# Interface changes in an antibody Fv against a HicB family antitoxin

The target was a type II toxin-antitoxin system HicB family antitoxin from uncultured Slackia sp.

Target sequence: MGKYIYDAVLTPEEEGGYSVDVPALPGCFTCGDDYRDAVFMAADAMKTWIAAALADGRALPPYERAEAPEGCERVSVFVEALED

Starting heavy and light chains, each numbered sequentially: VH: EVQLVESGGGLVQPGGSLRLSCATSGYLSDHATIHWVRQAPGKGLEWVASIRLYTGRTNYNQRFKGRFTISLDKSKRTAYLQMNSLRAEDTAVYYCASYLFYDFDYWGQGTLVTVSS VL: DIQMTQSPSSLSASVGDRVTITCRASQSVTYYGNNYLHWYQQKPGKAPKVLISYNGRLASGVPSRFSGSGSGTDFTLTISSLQPEDFATYYCQHQTFSPWTFGQGTKVEIK

Predicted starting complex, target first:
């Protein structure tokens, strides 16, 4: 089990809920029905993304503090993922 | 063994309607989106619409908004493309594809829609 | 909308040739050092399949003769030594603002 932390940026959607972006992990996108759900989905998406990258033999990006645009939430998300 | 299978294509007159289906089997991540991409005969690829599997939120190429509607029936594991007010220029092969993180990782084989008199 | 323009529209080449295909975006598709640009191969009668993600990640099973280079608005797909199975149409696609768009395609014909 490896231990990882990255920042997610949660963007409120007009009809409620959030879209989720993890800037340090290219293409790590997801969504949630509310804030707590979006944070859970961010963690699960990061875990899935990391597992796929490790299975491909790719090095993981370093942690970088994300810049959240006005109106968005930045949250640091901790995950544990199986190393290949 | 994710598979996407399109159906519902066929011949339709201008002004008519069709509903395309994209049946999915195998495991698709909740983080994935399902997309419709079309290709007119002898032409390139054109993105039509997408739907998030987890929330059901949709996104449209504005060229088609108002005429085309993407939807999802989670219980049937099937996405749909409802096409109304069809025109000759809508004649194309319609692909459904899944998108997770990097690219369109799974594609169906497409269903042909022909709009002519 | 971001327009994706490929060049050339078609080409003919021999087995063993080095082939380059260019893709120009109407505005930058590079963010945080990542190129949100993908390359697809499509053979006649088949669905497209991904070759390269983020202009650098080879998809599973794609041979190393395929490579992507460039950033910002100008990108290149290179086939270092063309093989008979590389006869196909190639598309670039951006993954930034909606709508996601494809280039018009480049048809590669093998002599």
């Amino acid at each position: 089990m490896g231990k990882y932390i990255y920042d997610a940026v949660l963007t409120p959607e007009e009809e409620g809920g959030y879209s989720v972006d993890v800037p340090a992990l290219p293409g790590c996108f997801t969504c949630g029905d509310d804030y707590r759900d979006a944070v859970f989905m961010a963690a699960d998406a990061m875990k899935t993304w990391i597992a796929a990258a490790l299975a491909d033999g790719r090095a993981l990006p370093p942690y970088e503090r994300a810049e959240a645009p006005e109106g968005c939430e930045r949250v640091s998300v901790f995950v544990e993922a199986l190393e290949d | 063994e994710v598979q996407l299978v399109e159906s519902g294509g066929g011949l339709v007159q201008p002004g008519g309607s069709l509903r395309l289906s994209c049946a999915t089997s195998g495991y698709l991540s909740d983080h994935a989106t399902i997309h419709w991409v079309r290709q007119a005969p002898g032409k390139g690829l054109e993105w039509v619409a997408s739907i998030r599997l987890y929330t059901g939120r949709t996104n449209y190429n504005q060229r088609f908004k108002g005429r085309f509607t993407i939807s999802l029936d989670k219980s049937k594991r099937t996405a749909y493309l409802q096409m109304n007010s069809l025109r000759a220029e809508d004649t194309a092969v319609y692909y459904c594809a899944s998108y997770l993180f990097y690219d369109f990782d799974y594609w169906g084989q497409g269903t042909l829609v022909t709009v002519s008199s | 909308d971001i327009q994706m323009t490929q060049s050339p529209s078609s080409l003919s080449a021999s087995v063993g040739d080095r082939v380059t295909i260019t893709c120009r975006a109407s505005q930058s598709v590079t963010y945080y050092g990542n190129n949100y640009l993908h390359w697809y191969q499509q053979k006649p009668g088949k669905a497209p399949k991904v070759l390269i993600s983020y202009n650098g990640r080879l998809a599973s099973g794609v041979p190393s003769r395929f490579s992507g280079s460039g950033s910002g608005t100008d990108f290149t797909l290179t086939i270092s030594s063309l093989q008979p199975e590389d006869f196909a149409t190639y598309y670039c696609q951006h993954q930034t603002f909606s709508p996601w768009t494809f280039g018009q395609g480049t048809k590669v014909e093998i002599k």

All structures and effects described here were computed rather than measured.

## 1. Heavy p.Tyr54Trp and p.Phe101Ile

In the starting design, heavy Tyr54 touched target Cys31 and Met41 and hydrogen-bonded to Asp37, while heavy Phe101 lay against target Gly27, Cys28, Ala45, Thr48 and Trp49. Together, the changes greatly weakened the predicted association, and the start remained the working design. No reliable pose emerged, and neither change could be blamed individually.

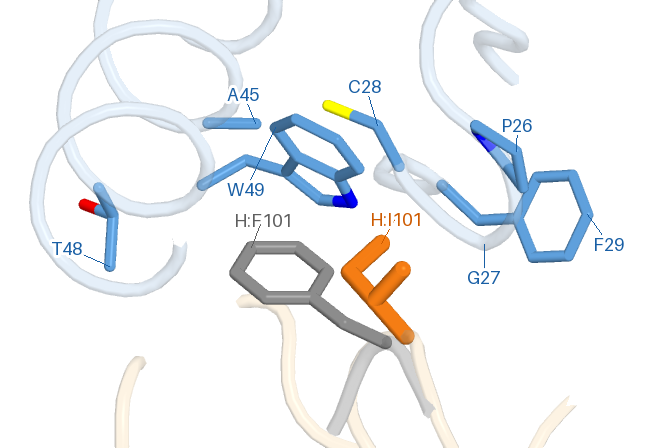
Heavy p.Phe101Ile overlaid on the earlier pose, with the old side chain gray, the new one orange, and target residues including Thr48 and Trp49 blue. Throughout, dashed lines are the polar contacts of just the one model drawn; the discussion ignores those that don't recur across predictions.

## 2. Light p.Tyr32Asn and p.Tyr54Glu

Light Tyr32 grazed target Glu67, while light Tyr54 rested on target Pro26 and hydrogen-bonded to the Gly27 backbone. Relative to the working design, modelled binding deteriorated sharply. Light Asn32 brushed target Pro23, and light Glu54 kept the proline contact but lost the hydrogen bond. That loss may have contributed, although the changes were not separated.

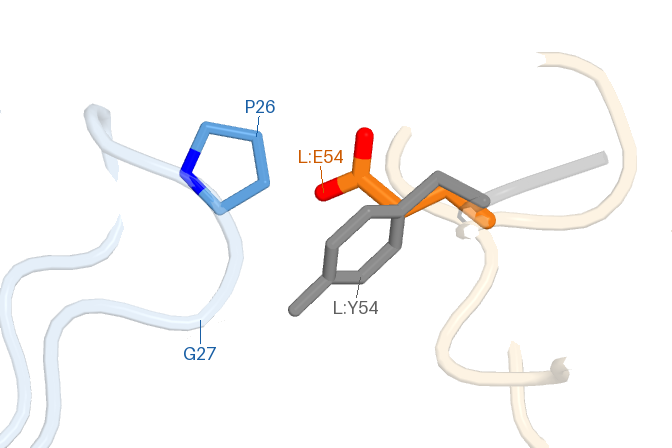
Light p.Tyr54Glu beside target Pro26 and Gly27.

## 3. Heavy p.Arg57Ile and p.Tyr102Pro

Heavy Arg57 formed salt bridges with target Glu13 and Glu15 and hydrogen bonds to the Glu15 and Gly16 backbone. Heavy Tyr102 touched target Trp49 and hydrogen-bonded to Arg58. The variant was expected to bind far more weakly than the working design. It could not be placed reliably; proline may have distorted CDR-H3, but either change could have been responsible.

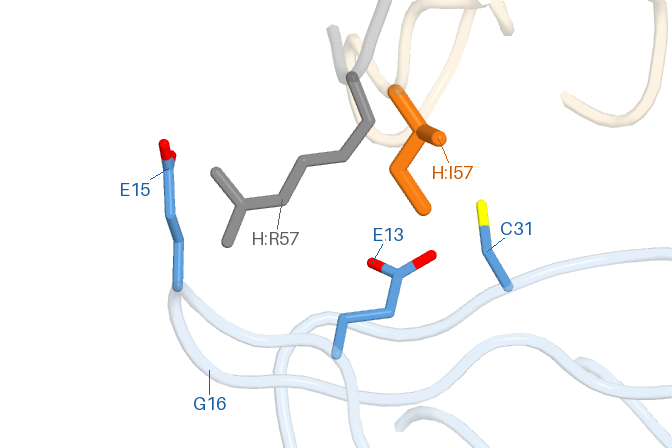
Heavy p.Arg57Ile overlaid on the earlier pose, near target Glu13, Glu15 and Gly16.

## 4. Heavy p.Arg57Ile

Heavy Arg57, the partner of target Glu13 and Glu15, was now replaced alone. This form was predicted to perform better than the working design and was carried forward. Isoleucine rested against target Glu13, heavy Arg52 gained packing with target Phe29 and Thr30, and heavy Thr55 reached target Asp33. A closer fit of CDR-H2 apparently outweighed the salt bridges, which also implicated the proline in variant 3.

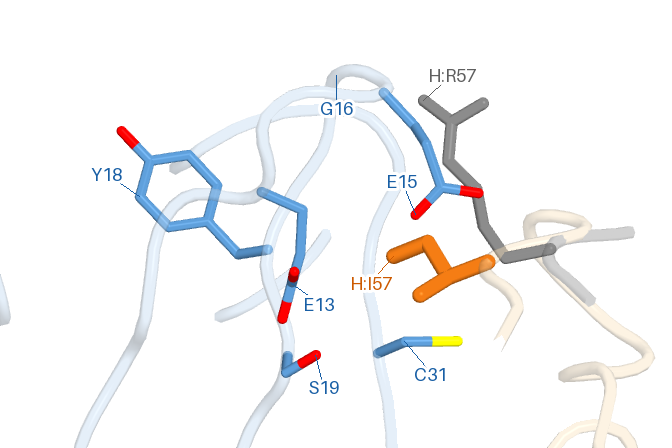
Heavy p.Arg57Ile among target Glu13, Glu15 and Tyr18.

## 5. Light p.Tyr32Asp

In the new working design, light Tyr32 lay against target Pro23. With aspartate there, computed binding was much lower. No dependable pose was found, although a short, charged side chain would plausibly cover proline less well than an aromatic ring.

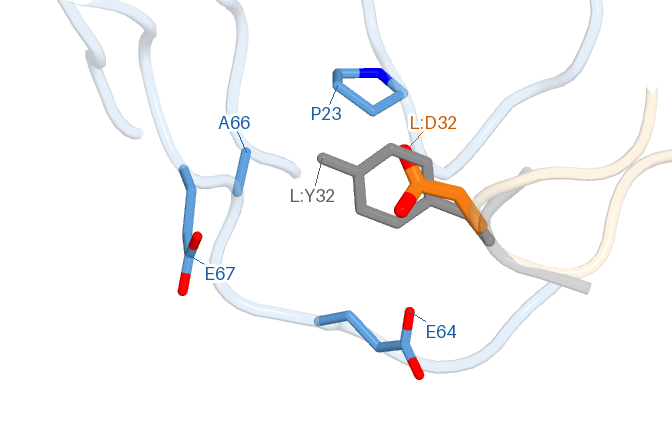
Light p.Tyr32Asp overlaid on the earlier pose, near target Pro23, Glu64 and Glu67.

## 6. Heavy p.Tyr102Phe

This change removed the hydroxyl from heavy Tyr102, which touched target Trp49 and hydrogen-bonded to Arg58. It was predicted to enhance affinity and joined the working design. Phenylalanine gave up the hydrogen bond, kept target Trp49 and added Ala52, suggesting that this helical patch preferred a nonpolar ring. Light Tyr31, Tyr32 and Tyr54 also gained packing with target Pro23, Ala66 and Gly27, respectively.

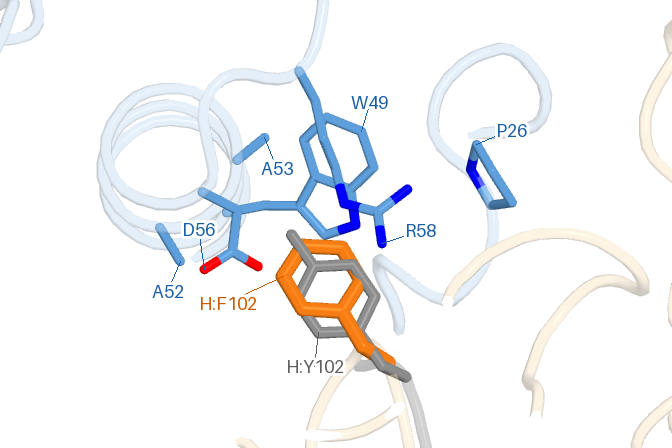
Heavy p.Tyr102Phe beside target Trp49, Ala52 and Arg58.

## 7. Light p.Tyr32Arg

Light Tyr32 now contacted target Pro23, Glu64 and Ala66 and hydrogen-bonded to the Glu67 backbone. Relative to the working design, arginine weakened the predicted association. Only the proline contact survived. No salt bridge formed with the nearby target glutamates, so the positive charge seemingly could not make up for the ring.

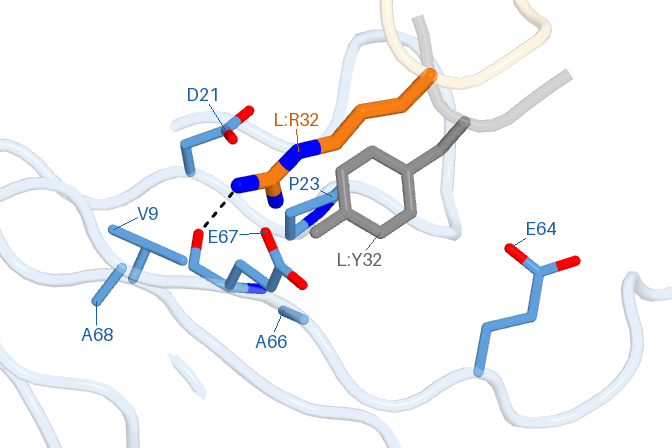
Light p.Tyr32Arg near target Pro23, Glu64 and Glu67.

## 8. Heavy p.Tyr54Val

Heavy Tyr54 spanned target Cys31, Gly32, Asp37 and Met41, with a hydrogen bond to Asp37. With valine, modelled binding deteriorated greatly from that of the working design. The pose was too uncertain to interpret, but valine was probably too short to bridge the target's strand and helix, and it lacked a hydroxyl.

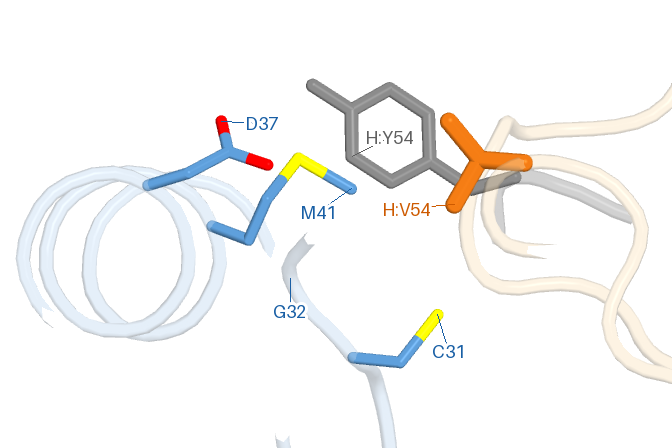
Heavy p.Tyr54Val overlaid on the earlier pose, near target Cys31, Asp37 and Met41.

## 9. Light p.Tyr32Asp

This change recurred with light Tyr32 now reaching target Glu64, Ala66 and Glu67 as well as Pro23. The variant was expected to bind much more weakly than the working design. Aspartate only skimmed target Pro23, and light Tyr31 lost its hold on that residue too. Repulsion from the target glutamates may explain why aspartate cost more than arginine.

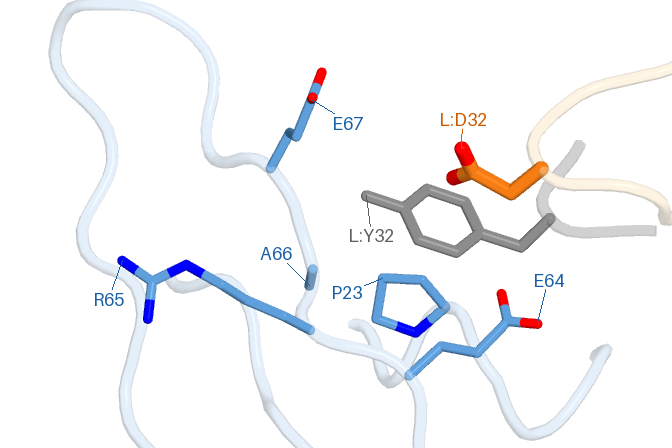
Light p.Tyr32Asp beside target Pro23, Glu64, Ala66 and Glu67.

## 10. Light p.Arg57Trp and p.Gln95Asn

Light Arg57 formed a salt bridge with target Asp56 but lay against the like-charged Arg58, while light Gln95 grazed target Phe29. This form was predicted to outperform the working design, and both changes were kept.

Light Trp57 lay against target Pro26, Trp49 and Arg58, light Asn95 remained peripheral, and heavy Tyr99 gained contact with target Phe29. Exchanging charge repulsion for broad aromatic packing was a plausible explanation, but neither change was tested alone.

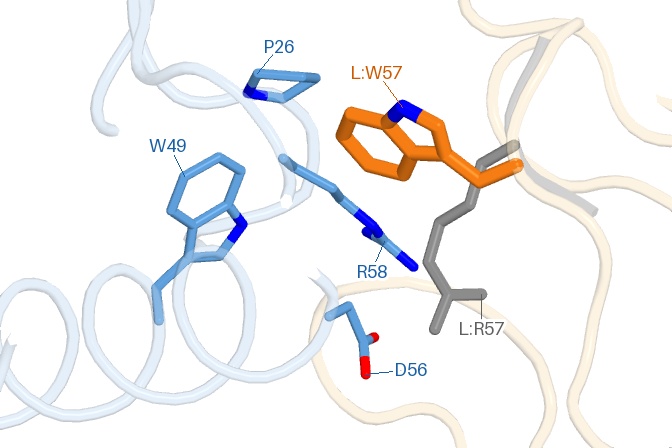
Light p.Arg57Trp among target Pro26, Trp49, Asp56 and Arg58.

## 11. Heavy p.His31Trp

Heavy His31 touched target Met41 and hydrogen-bonded to Thr30, Asp44 and the Ala45 backbone. For tryptophan, computed binding was far lower than for the working design. The larger ring reached target Thr48 but kept only the hydrogen bond to Asp44. The pose shifted, pulling heavy Arg52 and Tyr54 off target Cys31 while the light chain gained hydrogen bonds to the target backbone. The site appeared to suit a compact, polar ring.

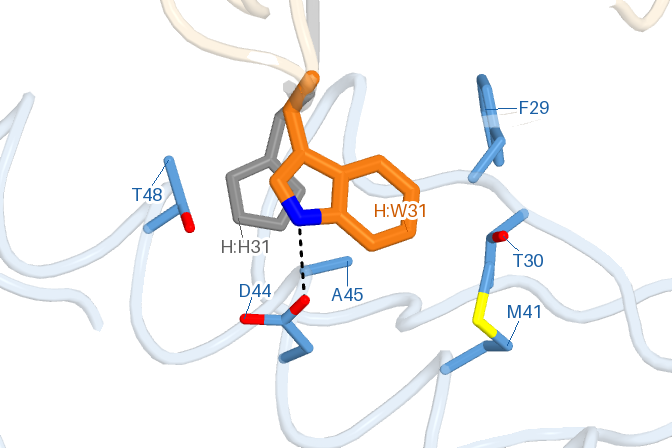
Heavy p.His31Trp, with the old binder overlaid on the new pose, near target Thr30, Asp44 and Thr48.

## 12. Heavy p.Asp30Gln

Heavy Asp30 made only glancing contact with target Met41. Glutamine was predicted to leave affinity about the same, and the working design was retained. The longer, neutral side chain settled against target Met41 and hydrogen-bonded to Asp44. The contacts did not explain the absence of a gain.

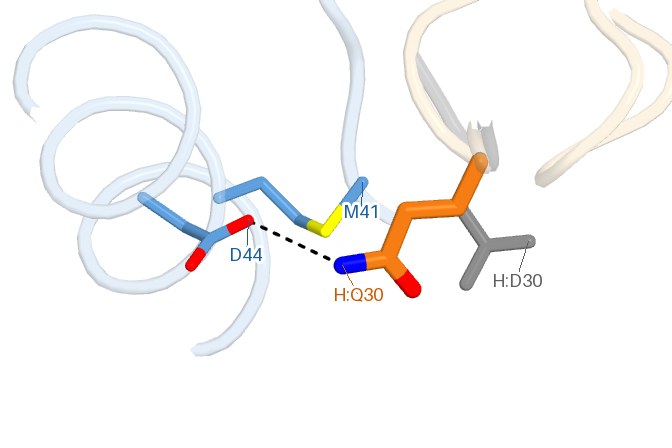
Heavy p.Asp30Gln beside target Met41 and Asp44.

## 13. Heavy p.Tyr54Phe and p.Phe101Asn

Heavy Tyr54 hydrogen-bonded to target Asp37, and heavy Phe101 sat among target Cys28, Ala45, Thr48 and Trp49. The pair of changes severely weakened the predicted association relative to the working design. Heavy Phe54 made no stable contact, heavy Asn101 kept only target Trp49, and CDR-H2 lost contacts with target Glu15 and Asp33. Losing the hydroxyl, the hydrophobic ring or both could have been the cause.

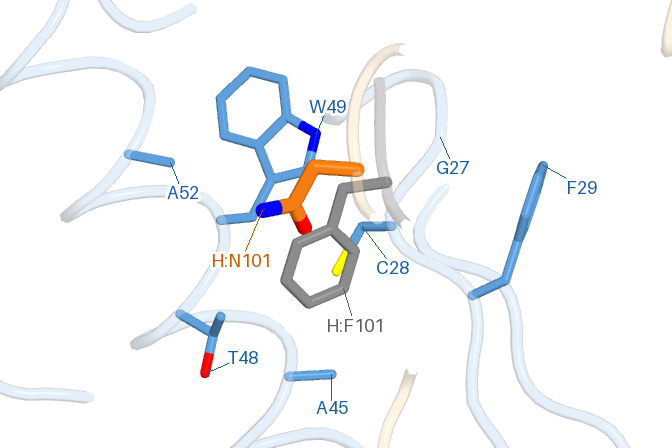
Heavy p.Phe101Asn near target Cys28, Ala45, Thr48 and Trp49.

## 14. Heavy p.Phe101Ser and p.Phe104Thr

Heavy Phe101 covered the patch around target Ala45 and Trp49, whereas heavy Phe104 had no lasting target contact. Compared with the working design, modelled binding deteriorated steeply. Serine merely brushed target Gly27 and Phe29, threonine stayed unengaged, and heavy Phe102 lost target Ala52. Uncovering the patch probably mattered, although replacing heavy Phe104 might also have unsettled the loop.

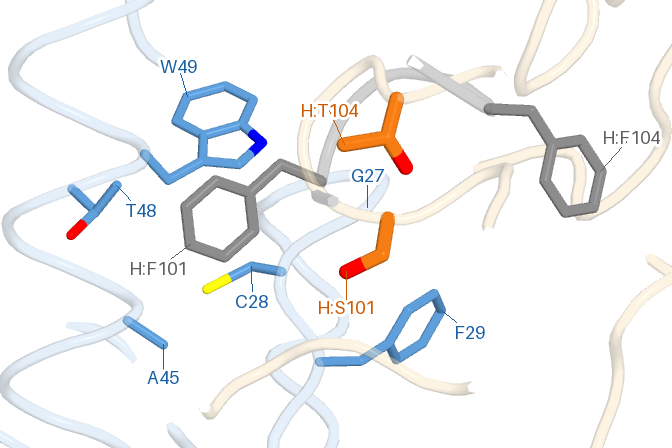
Heavy p.Phe101Ser and p.Phe104Thr, with target Gly27, Phe29 and Trp49.

## 15. Heavy p.Tyr99Ile

Heavy Tyr99 leaned on target Phe29. The isoleucine variant was expected to bind more weakly than the working design. That contact disappeared, as did those of heavy Ile57 with target Glu15 and light Tyr31 with target Asp21. Hydrophobicity alone seemed insufficient without the reach of the ring.

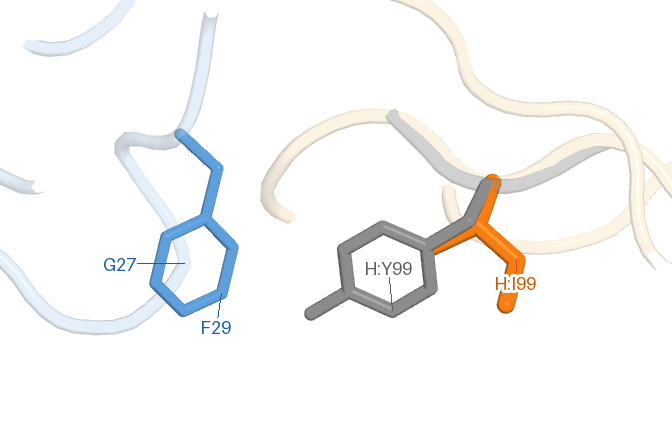
Heavy p.Tyr99Ile beside target Gly27 and Phe29.

## 16. Heavy p.Arg52Thr

Heavy Arg52 lay along target Thr30 and Cys31. The threonine form was predicted to perform roughly on a par with the working design and was not adopted. It retained only target Cys31, suggesting that neither the length nor the charge of arginine was essential.

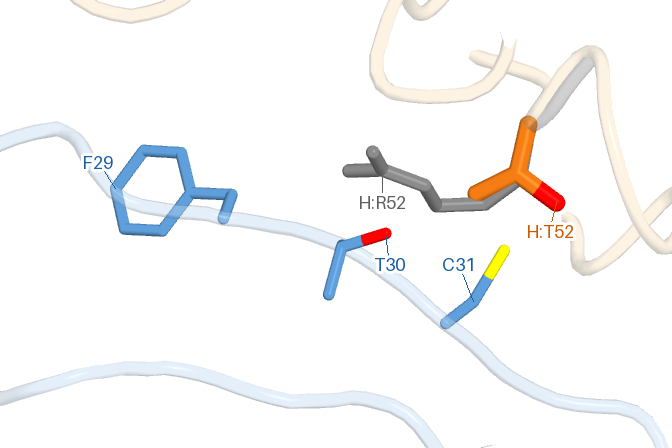
Heavy p.Arg52Thr near target Phe29, Thr30 and Cys31.

## 17. Heavy p.Tyr54Leu

Leucine replaced heavy Tyr54, which contacted target Cys31, Gly32, Asp37 and Met41. Computed binding was much lower than for the working design. Leucine kept target Cys31 and Met41 but lost Gly32 and Asp37, and heavy His31 lost its hydrogen bond to the target Ala45 backbone. As with valine, an aliphatic side chain apparently could not replace the ring and its hydroxyl.

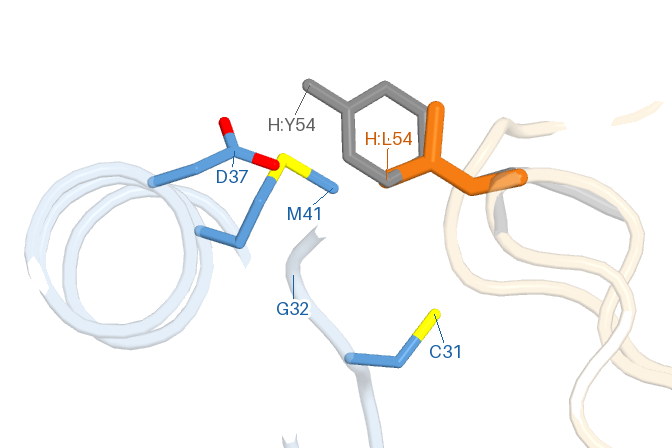
Heavy p.Tyr54Leu among target Cys31, Gly32, Asp37 and Met41.

## Final design and target preferences

Variant 10 was the best design, with predicted binding far better than at the start. It carried heavy p.Arg57Ile and p.Tyr102Phe together with light p.Arg57Trp and p.Gln95Asn.

Final sequence: VH: EVQLVESGGGLVQPGGSLRLSCATSGYLSDHATIHWVRQAPGKGLEWVASIRLYTGITNYNQRFKGRFTISLDKSKRTAYLQMNSLRAEDTAVYYCASYLFFDFDYWGQGTLVTVSS VL: DIQMTQSPSSLSASVGDRVTITCRASQSVTYYGNNYLHWYQQKPGKAPKVLISYNGWLASGVPSRFSGSGSGTDFTLTISSLQPEDFATYYCQHNTFSPWTFGQGTKVEIK

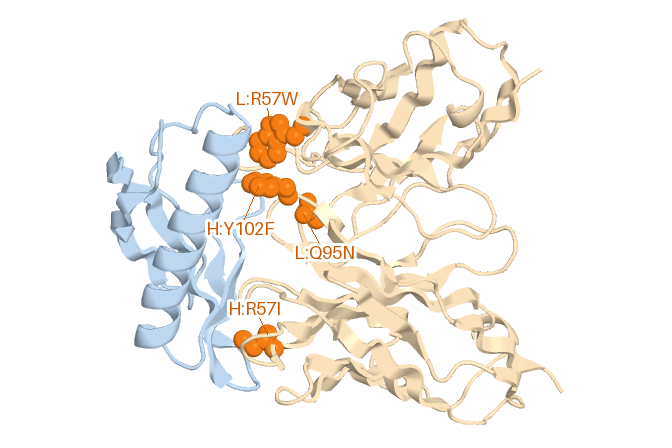
The final complex, with the target pale blue, the binder pale orange and the changed side chains as orange spheres.

The predictions favored an aromatic surface held by a few well-placed hydrogen bonds. On the heavy chain, this meant compact His31 at target Thr30 and Asp44, Tyr54 reaching target Asp37, Tyr99 against target Phe29, and nonpolar Phe101 and Phe102 around target Trp49. Isoleucine was preferred to arginine at heavy position 57, while heavy positions 30 and 52 each tolerated the substitution tried. On the light chain, the favored design placed Tyr32 on target Pro23 and both Tyr54 and Trp57 on target Pro26. Evidence for those last two light positions, and for heavy Phe101, came only from paired changes.

The predictions argued against replacing contacting rings with smaller or charged side chains, enlarging heavy His31, putting proline at heavy position 102, or placing an acid at light position 32. Close packing appeared to count for more than salt bridges on this target.